Client: What stands out at this site is an arginine, a positive charge in a strand with greasy helix residues close by. The target is a 2-methylisocitrate lyase-like enzyme of the PEP mutase family, from Actinomycetes, and the binder is a 63-residue minibinder. The sequences are these.
Target: MLNARTDTYFGGVTGDPFDETVERALRYIEAGADCIFVPGVVEADTIRRLAAAIPAPLNIVAGLANTIDTLTLFSLGVTRVSLGGSLARAALSLVERAGRELLLSGTLGFLDGAISYAELQRRFDQ
Starting binder: GIIVLEDDSIYIRDPDTGKDIDVFNVNGDDDDVSPDDLPLNRAMAPVFARMFRWLQREEEKQQ

Co-folded model of the target and the binder:
């Protein structure tokens, strides 16, 4: 699957990037792209308009420029939702908070809600 | 949706509608993972994939 990315929403396009984005998407589709990826879009209404204007599957990354849930993104006409590095980022944020708590107070609050040690071992033995 | 693992990449796919969530990806070419994200994703992949394999098996038991 060829997923063609355009960065028109990251600046470098004077004014509203919508028309340039659609124009590039159409050229990519003619060149054989199977999916169009437009990172950096914030507004749900803009995403809906892009999905309507681009005659190919649309991929939107969530958790960076927007925090729109996946069901809402699909309802706007998005076909593929990607998280990029956000799962790793969320995990490392916990590690940072744990380090800071240990340095500041030495408490173990970062363990609240954690899977028990025994349960985690059982999951990883499989 | 259904949890799908392809090597260490993790998806939630709806086979009826074709809608797809790329939860975590270690490939750069045909997927939308930024080159900036790839080294971190690849470092975390063995751990995340093992957890999602466990989740996939648990969901299959609920069938």
């Amino acid at each position: 699957m060829l997923n063609a990315r355009t960065d028109t929403y990251f600046g470098g396009v004077t004014g509203d990037p919508f028309d340039e984005t659609v124009e590039r998407a159409l050229r990519y589709i003619e060149a054989g792209a199977d999916c169009i990826f437009v990172p950096g879009v914030v507004e749900a209404d803009t995403i809906r308009r892009l999905a309507a204007a681009i005659p190919a599957p649309l991929n939107i990354v969530a958790g960076l420029a927007n925090t729109i849930d996946t069901l809402t993104l699909f309802s706007l006409g998005v076909t593929r939702v990607s998280l990029g590095g956000s799962l790793a980022r969320a995990a490392l944020s916990l590690v940072e908070r744990a380090g800071r708590e240990l340095l500041l107070s030495g408490t173990l609050g970062f363990l609240d809600g954690a899977i028990s040690y025994a349960e985690l071992q059982r999951r990883f033995d499989q | 949706g259904i949890i799908v693992l392809e090597d260490d990449s993790i998806y939630i796919r709806d086979p009826d509608t074709g809608k797809d969530i790329d939860v975590f990806n270690v490939n750069g070419d045909d997927d939308d993972v930024s080159p900036d994200d790839l080294p971190l994703n690849r470092a975390m992949a063995p751990v995340f994939a093992r957890m999602f394999r466990w989740l996939q098996r648990e969901e299959e038991k609920q069938q």
How does the binder meet that arginine?

Consultant: It is Arg80 of the target, and at the start four binder acids form salt bridges with it: Asp20, Asp22, Asp31 and Asp32. The binder's third strand pairs with the target strand around Val81, while its long helix lies against target residues Leu87, Ala88, Ala91 and Leu92. All of this, structures and binding effects alike, comes from a structure prediction model and not from any laboratory test.

Client: Start with the strand, then. Ile21 packs on the target's Thr70 and Phe74. What does Ile21→Phe do?

Consultant: It is expected to reduce affinity, so Ile21 stays. Phe21 still reaches Thr70 but exchanges Phe74 for Val81 and Leu83. The larger aromatic ring probably fits this spot less well than the compact isoleucine.

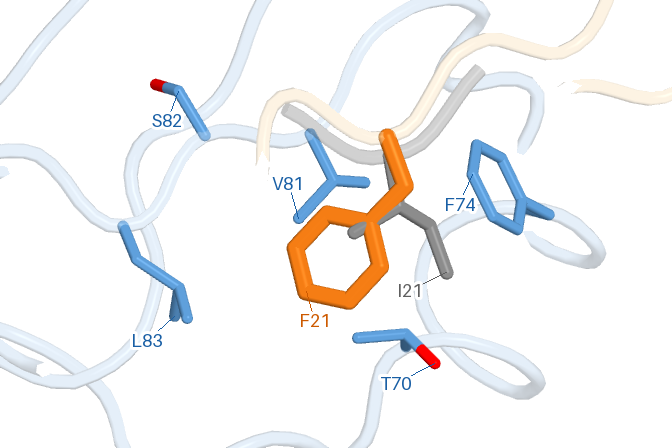
Close-up of Ile21→Phe, with the old binder side chain in gray, the new one in orange, and the target's Thr70, Phe74, Val81, Ser82 and Leu83 in blue. These views use one predicted model apiece and draw its polar contacts as dashes; the text goes by what most predictions agree on, which may be fewer bonds.

Client: Next, a double mutant: Leu5→Val in the first strand with Glu59→Gln near the end of the helix. Neither old residue has a steady contact with the target.

Consultant: The pair is predicted to be neutral, and it is not carried forward. Val5 and Gln59 don't touch the target steadily either, which probably explains the small effect. Elsewhere, binder Lys19 gains Thr79 and Phe24 loses Leu87.

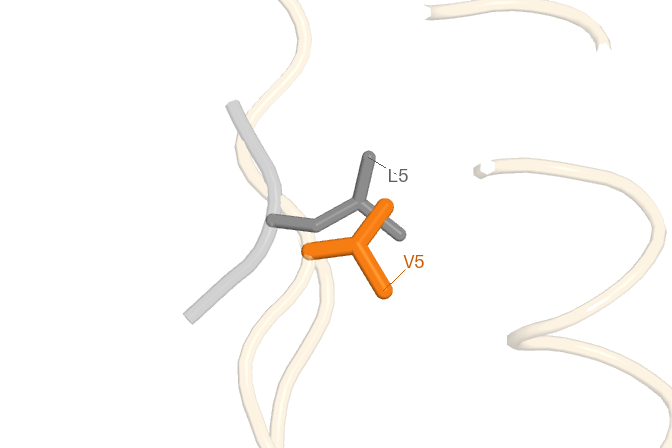
Close-up of Leu5→Val in the binder, where no target residue is close enough to be drawn.

Client: Phe24, at the end of the binder's strand, packs on the target's Leu87. Suppose the swap is Phe24→Tyr?

Consultant: In silico it scores level with the best design so far, which therefore keeps Phe24. Tyr24 holds on to Leu87 and adds Gly85 and Ala88. The ring is retained, so the extra hydroxyl seems to be tolerated without paying for itself.

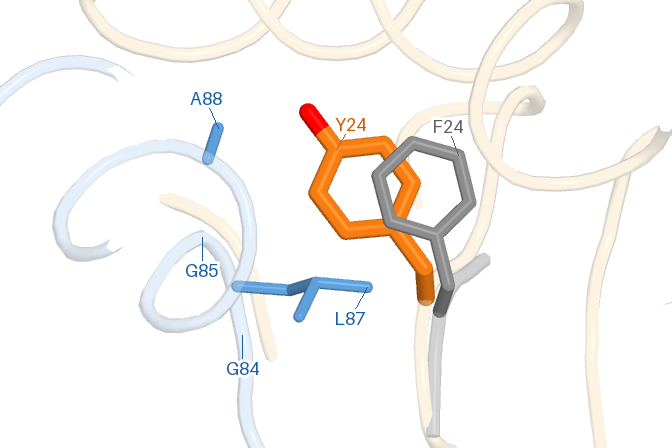
Close-up of Phe24→Tyr in the binder, with the target's Gly84, Gly85, Leu87 and Ala88.

Client: On the helix, Met44→Leu comes together with Arg57→Gly. Met44 only grazes the target's Ala88, and Arg57 packs on Gln126.

Consultant: No real change is predicted, and neither swap is kept. Leu44 settles more firmly on Ala88, but binder Leu40 lets go of that same alanine, and Gly57 has no steady contact. Gains and losses may simply cancel, though the pair can't be split into separate effects.

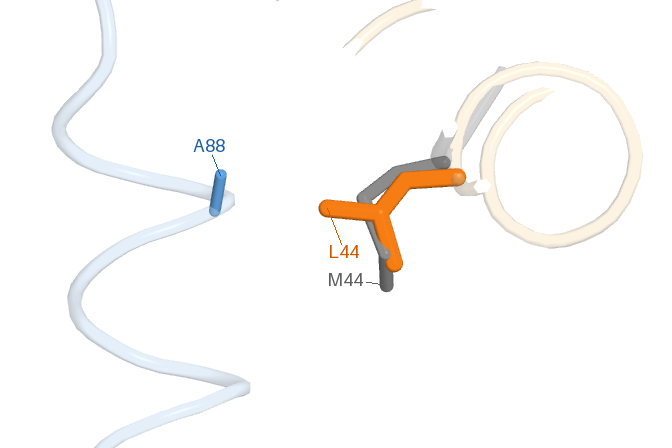
Close-up of Met44→Leu in the binder, with the target's Ala88.

Client: Back to the arginine. Asp22 forms a salt bridge with Arg80, packs on Ser82, and pairs through its backbone with Val81 and Leu83. What if it becomes valine, Asp22→Val?

Consultant: This mutant outperforms the starting design in silico and becomes the best design so far. Val22 keeps the backbone pairing and packs on both Arg80 and Ser82. Binder Asp30 picks up a salt bridge with Arg80 while Asp20 loses its own. With other acids near the arginine, a hydrophobic side chain at 22 is probably worth more than another charge.

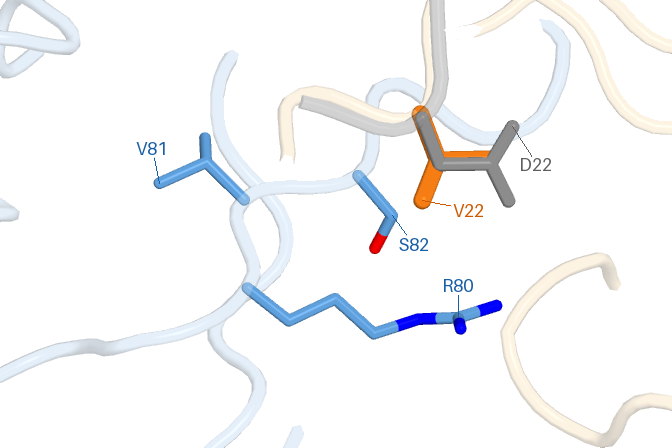
Close-up of Asp22→Val in the binder, with the target's Arg80, Val81 and Ser82.

Client: With Val22 in place, take Asp20→Trp and Ile21→Asn together. Asp20 now has only its backbone pairing with Thr79 and Val81, and Ile21 still packs on Thr70 and Phe74.

Consultant: That double mutant scores below the best design so far and is dropped. Trp20 packs on Thr79 but the backbone pairing is gone, and Asn21 is only loosely near Phe74 and Val81. Losing a hydrophobic side chain at 21 likely hurts, but the tryptophan's share can't be separated out.

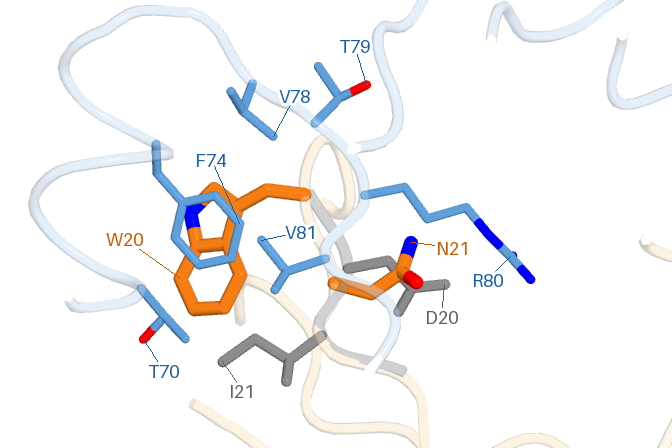
Close-up of Asp20→Trp and Ile21→Asn in the binder, with the target's Thr70, Phe74, Val78, Thr79, Arg80 and Val81.

Client: Val23 sits lightly against the target's Leu83 and Leu87. Would a polar side chain serve, as in Val23→Gln?

Consultant: A loss is predicted, so the valine remains. Gln23 has the same light contacts, and binder Asp30 and Asp32 even gain hydrogen bonds to Asn3 and Ser82. The contacts therefore don't explain the drop; a polar side chain in a greasy setting is one possible cause.

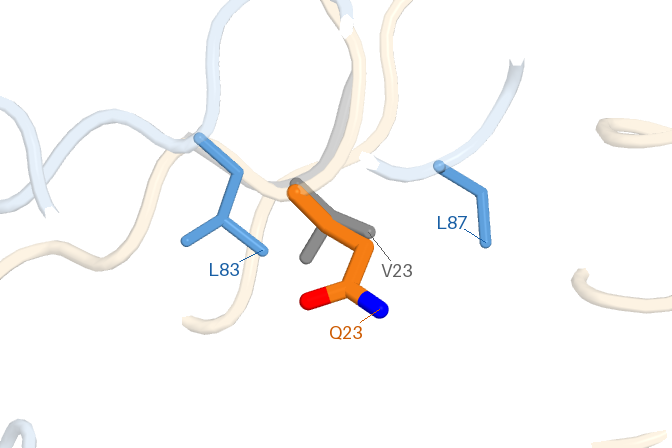
Close-up of Val23→Gln in the binder, with the target's Leu83 and Leu87.

Client: Two helix swaps, then: Phe52→Gln and Glu58→Leu. Phe52 lightly meets Leu87, and Glu58 lightly meets Gln126.

Consultant: Together they are predicted to be strongly deleterious, and the best design so far stands. The model no longer places the binder on the target with any confidence, so there are no new contacts worth reading. Replacing a large aromatic with a polar side chain could be the main damage, but the two swaps were not tested apart.

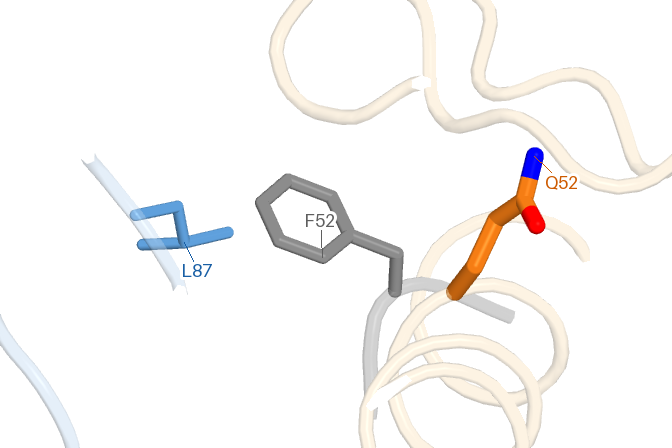
Close-up of Phe52→Gln in the binder, with the target's Leu87.

Client: Lys19 packs on the target's Phe74. What about reversing its charge with Lys19→Glu?

Consultant: The prediction is neutral, and Lys19 is retained. Glu19 still lies against Phe74, and the backbone of binder Asp30 gains a hydrogen bond to Asn3. The sign of the charge seems to matter little beside an uncharged phenylalanine.

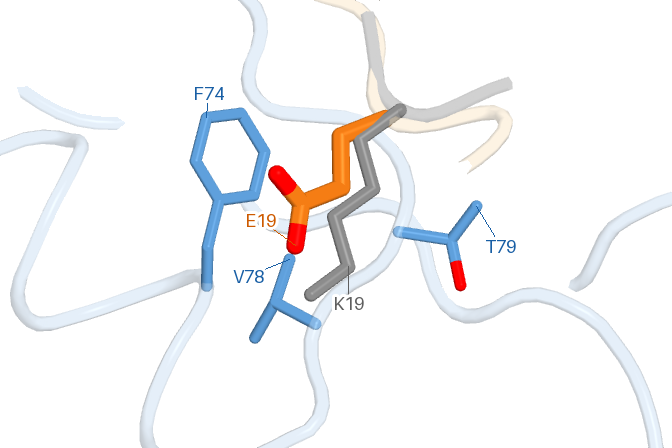
Close-up of Lys19→Glu in the binder, with the target's Phe74, Val78 and Thr79.

Client: Gly18→Leu and Ile21→Ala come as a pair. Gly18 is just within reach of Thr79, while Ile21 packs on Thr70 and Phe74.

Consultant: This mutant falls far below the best design so far in silico, and both swaps are discarded. Leu18 has no steady contact. The backbone pairing with Thr79 and Val81 passes from Asp20 to Ala21, and Val22 and Val23 meet different target residues, as if the strand had slipped. Alanine's small side chain may anchor it poorly, but leucine at 18 could be equally to blame.

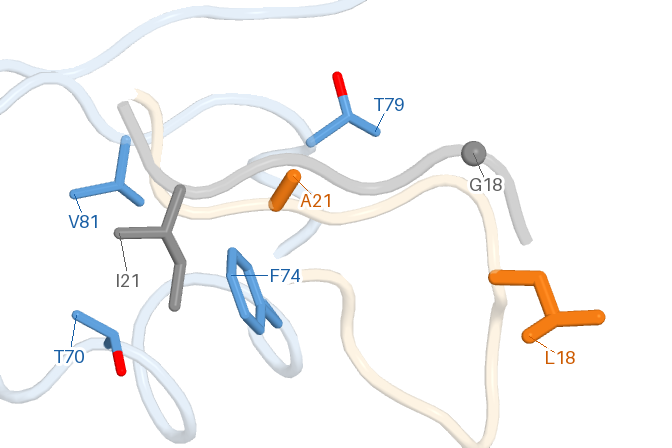
Close-up of Gly18→Leu and Ile21→Ala in the binder, with the target's Thr70, Phe74, Thr79 and Val81.

Client: Now a loop and a helix position together: Asp31→Pro and Met44→Phe. In the current best, Asp31 packs on the target's Arg5, and Met44 still only grazes Ala88.

Consultant: The pair is expected to enhance affinity, and both swaps carry forward alongside Val22. Pro31 packs on Asn3 and Arg5, with a backbone hydrogen bond to Arg5. Phe44 covers Ala88, Ala91 and Leu92, where a big hydrophobic ring plausibly suits the greasy helix. How much each swap contributes is unknown.

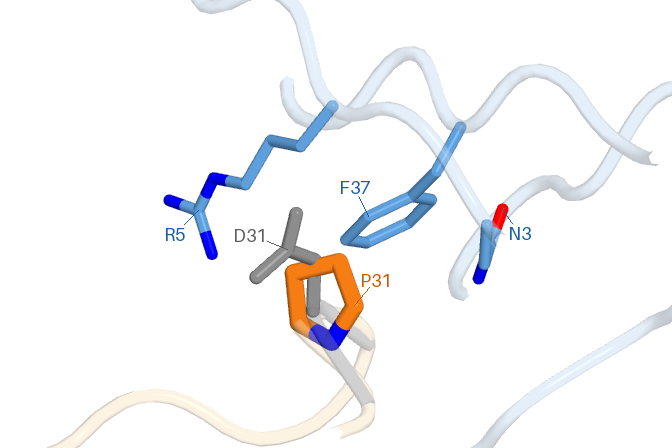
Close-up of Asp31→Pro in the binder, with the target's Asn3, Arg5 and Phe37.

Client: Val33→Ser and Arg50→Tyr are next. Val33 is lightly placed by Gly84; the Arg50 side chain hydrogen-bonds to the backbone of Phe124 and packs on that residue.

Consultant: Predicted deleterious, so neither is adopted. Ser33 packs on Gly84, and Tyr50 still packs on Phe124 but without the hydrogen bond. Binder Arg57 also loses Gln126. The missing hydrogen bond is a reasonable suspect, though serine at 33 may contribute.

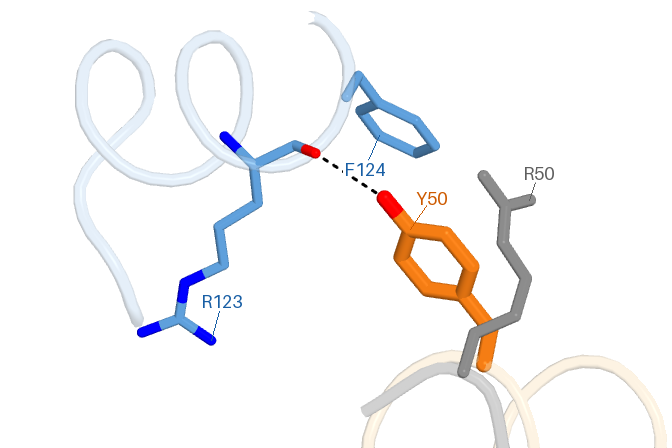
Close-up of Arg50→Tyr in the binder, with the target's Arg123 and Phe124.

Client: Asp20 pairs through its backbone with Thr79 and Val81, and Ala49 on the helix has no steady contact. What follows from Asp20→Glu with Ala49→Lys?

Consultant: A predicted gain, which makes this the best design so far, with both swaps kept. Glu20 preserves the pairing, packs on Arg80 and forms a salt bridge with it, while Lys49 touches nothing steadily. The longer acid probably reaches the arginine better, but the lysine's part remains open.

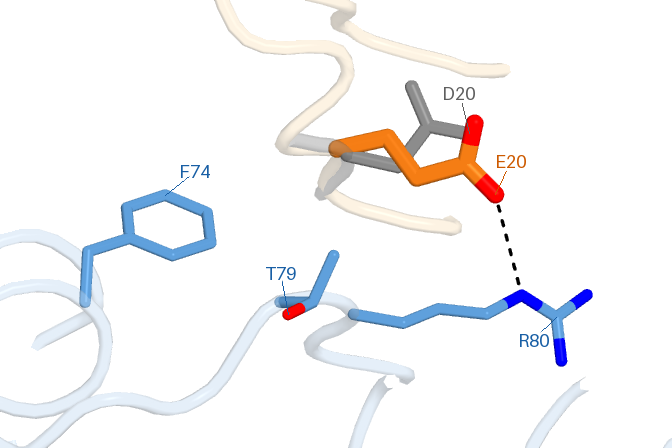
Close-up of Asp20→Glu in the binder, with the target's Phe74, Thr79 and Arg80.

Client: Return to Val23, still light against Leu83 and Leu87. Does a large hydrophobic side chain do more there, as in Val23→Trp?

Consultant: It underperforms in silico, and Val23 stays. Trp23 makes the same light contacts as the valine, and binder Phe52 gains Leu87. Nothing in the contacts accounts for the loss; sheer size may be the problem.

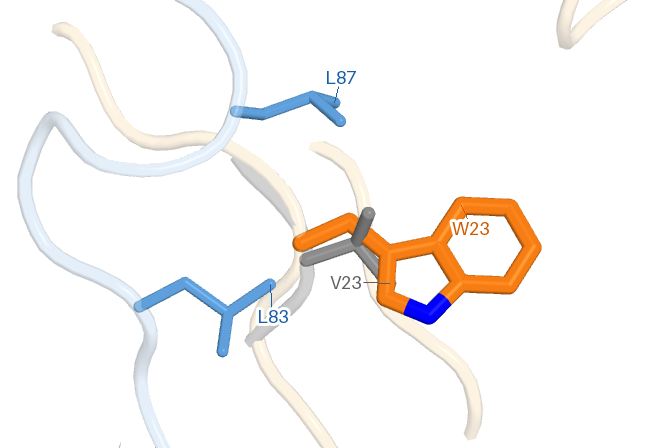
Close-up of Val23→Trp in the binder, with the target's Leu83 and Leu87.

Client: Val22 packs on Arg80 and Ser82 and pairs with Val81 and Leu83. With the other swaps now in place, what if the aspartate returns, Val22→Asp?

Consultant: Affinity is expected to drop, so Val22 holds its place. Asp22 does regain a salt bridge with Arg80 and keeps the packing and pairing. The added charge apparently doesn't repay the lost hydrophobic side chain, perhaps because acids already crowd this arginine.

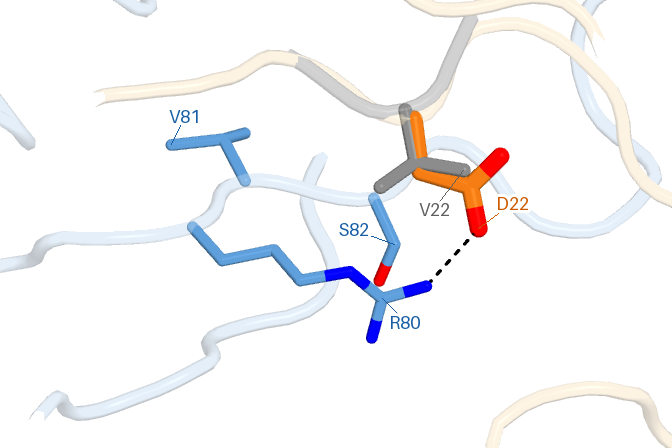
Close-up of Val22→Asp in the binder, with the target's Arg80, Val81 and Ser82.

Client: And an uncharged polar residue there, Val22→Asn, combined with Asp32→Glu? Asp32 packs on Phe37 and Ser82 and forms a salt bridge with Arg80.

Consultant: The double mutant scores below the best design so far and is not adopted. Asn22 keeps only the backbone pairing. Glu32 retains all of Asp32's contacts and adds a hydrogen bond to Ser82, while Asp30 loses Asn3. The lost packing at 22 is the likelier cause, but the two swaps aren't separated.

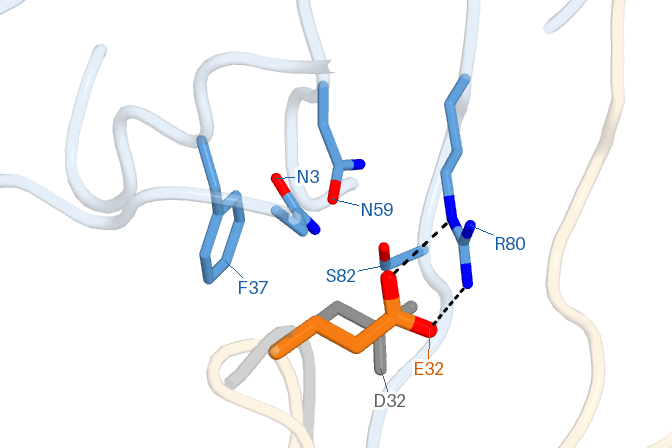
Close-up of Asp32→Glu in the binder, with the target's Asn3, Phe37, Asn59, Arg80 and Ser82.

Client: Which design stands at the end?

Consultant: The one carrying Asp20→Glu, Asp22→Val, Asp31→Pro, Met44→Phe and Ala49→Lys, predicted to bind far better than the start.
Final binder: GIIVLEDDSIYIRDPDTGKEIVVFNVNGDDPDVSPDDLPLNRAFAPVFKRMFRWLQREEEKQQ

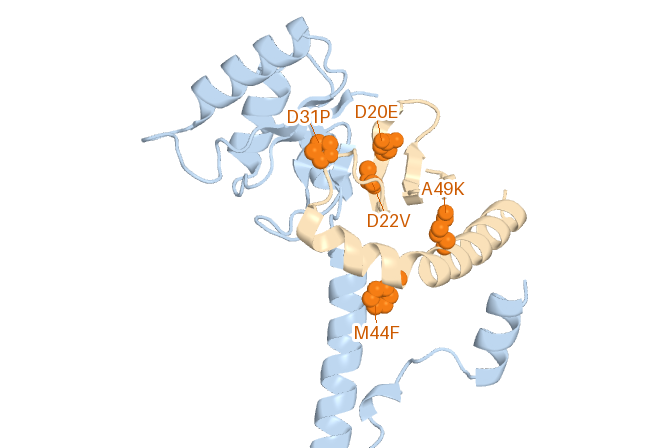
The whole final complex, with the target in pale blue, the binder in pale orange, and the side chains that differ from the start as orange spheres.

Client: What, then, does this target want from a binder?

Consultant: The predictions favor a strand that pairs with Thr79, Val81 and Leu83 of the target and alternates its chemistry. Position 20 should be acidic for Arg80, with glutamate favored, though it arrived with Lys49. Position 21 wants isoleucine against Thr70 and Phe74: phenylalanine alone scores worse, and asparagine and alanine do so in pairs. Position 22 wants valine, not another acid. Position 23 also keeps valine, since both glutamine and tryptophan lose. Positions 19 and 24 are more forgiving.

In the loop, Asp30 and Asp32 serve Arg80, and proline at 31 looks favorable beside Asn3 and Arg5. Along the helix, hydrophobic side chains at 40, 44 and 48 cover Leu87, Ala88, Ala91 and Leu92, with phenylalanine at 44 favored, though it came with Pro31. Arg50 is best kept for the backbone of Phe124. What to avoid is piling more acids around Arg80 at the expense of hydrophobic packing and, more tentatively, giving up Phe52 or the glycine at 18, whose swaps were tried only in pairs.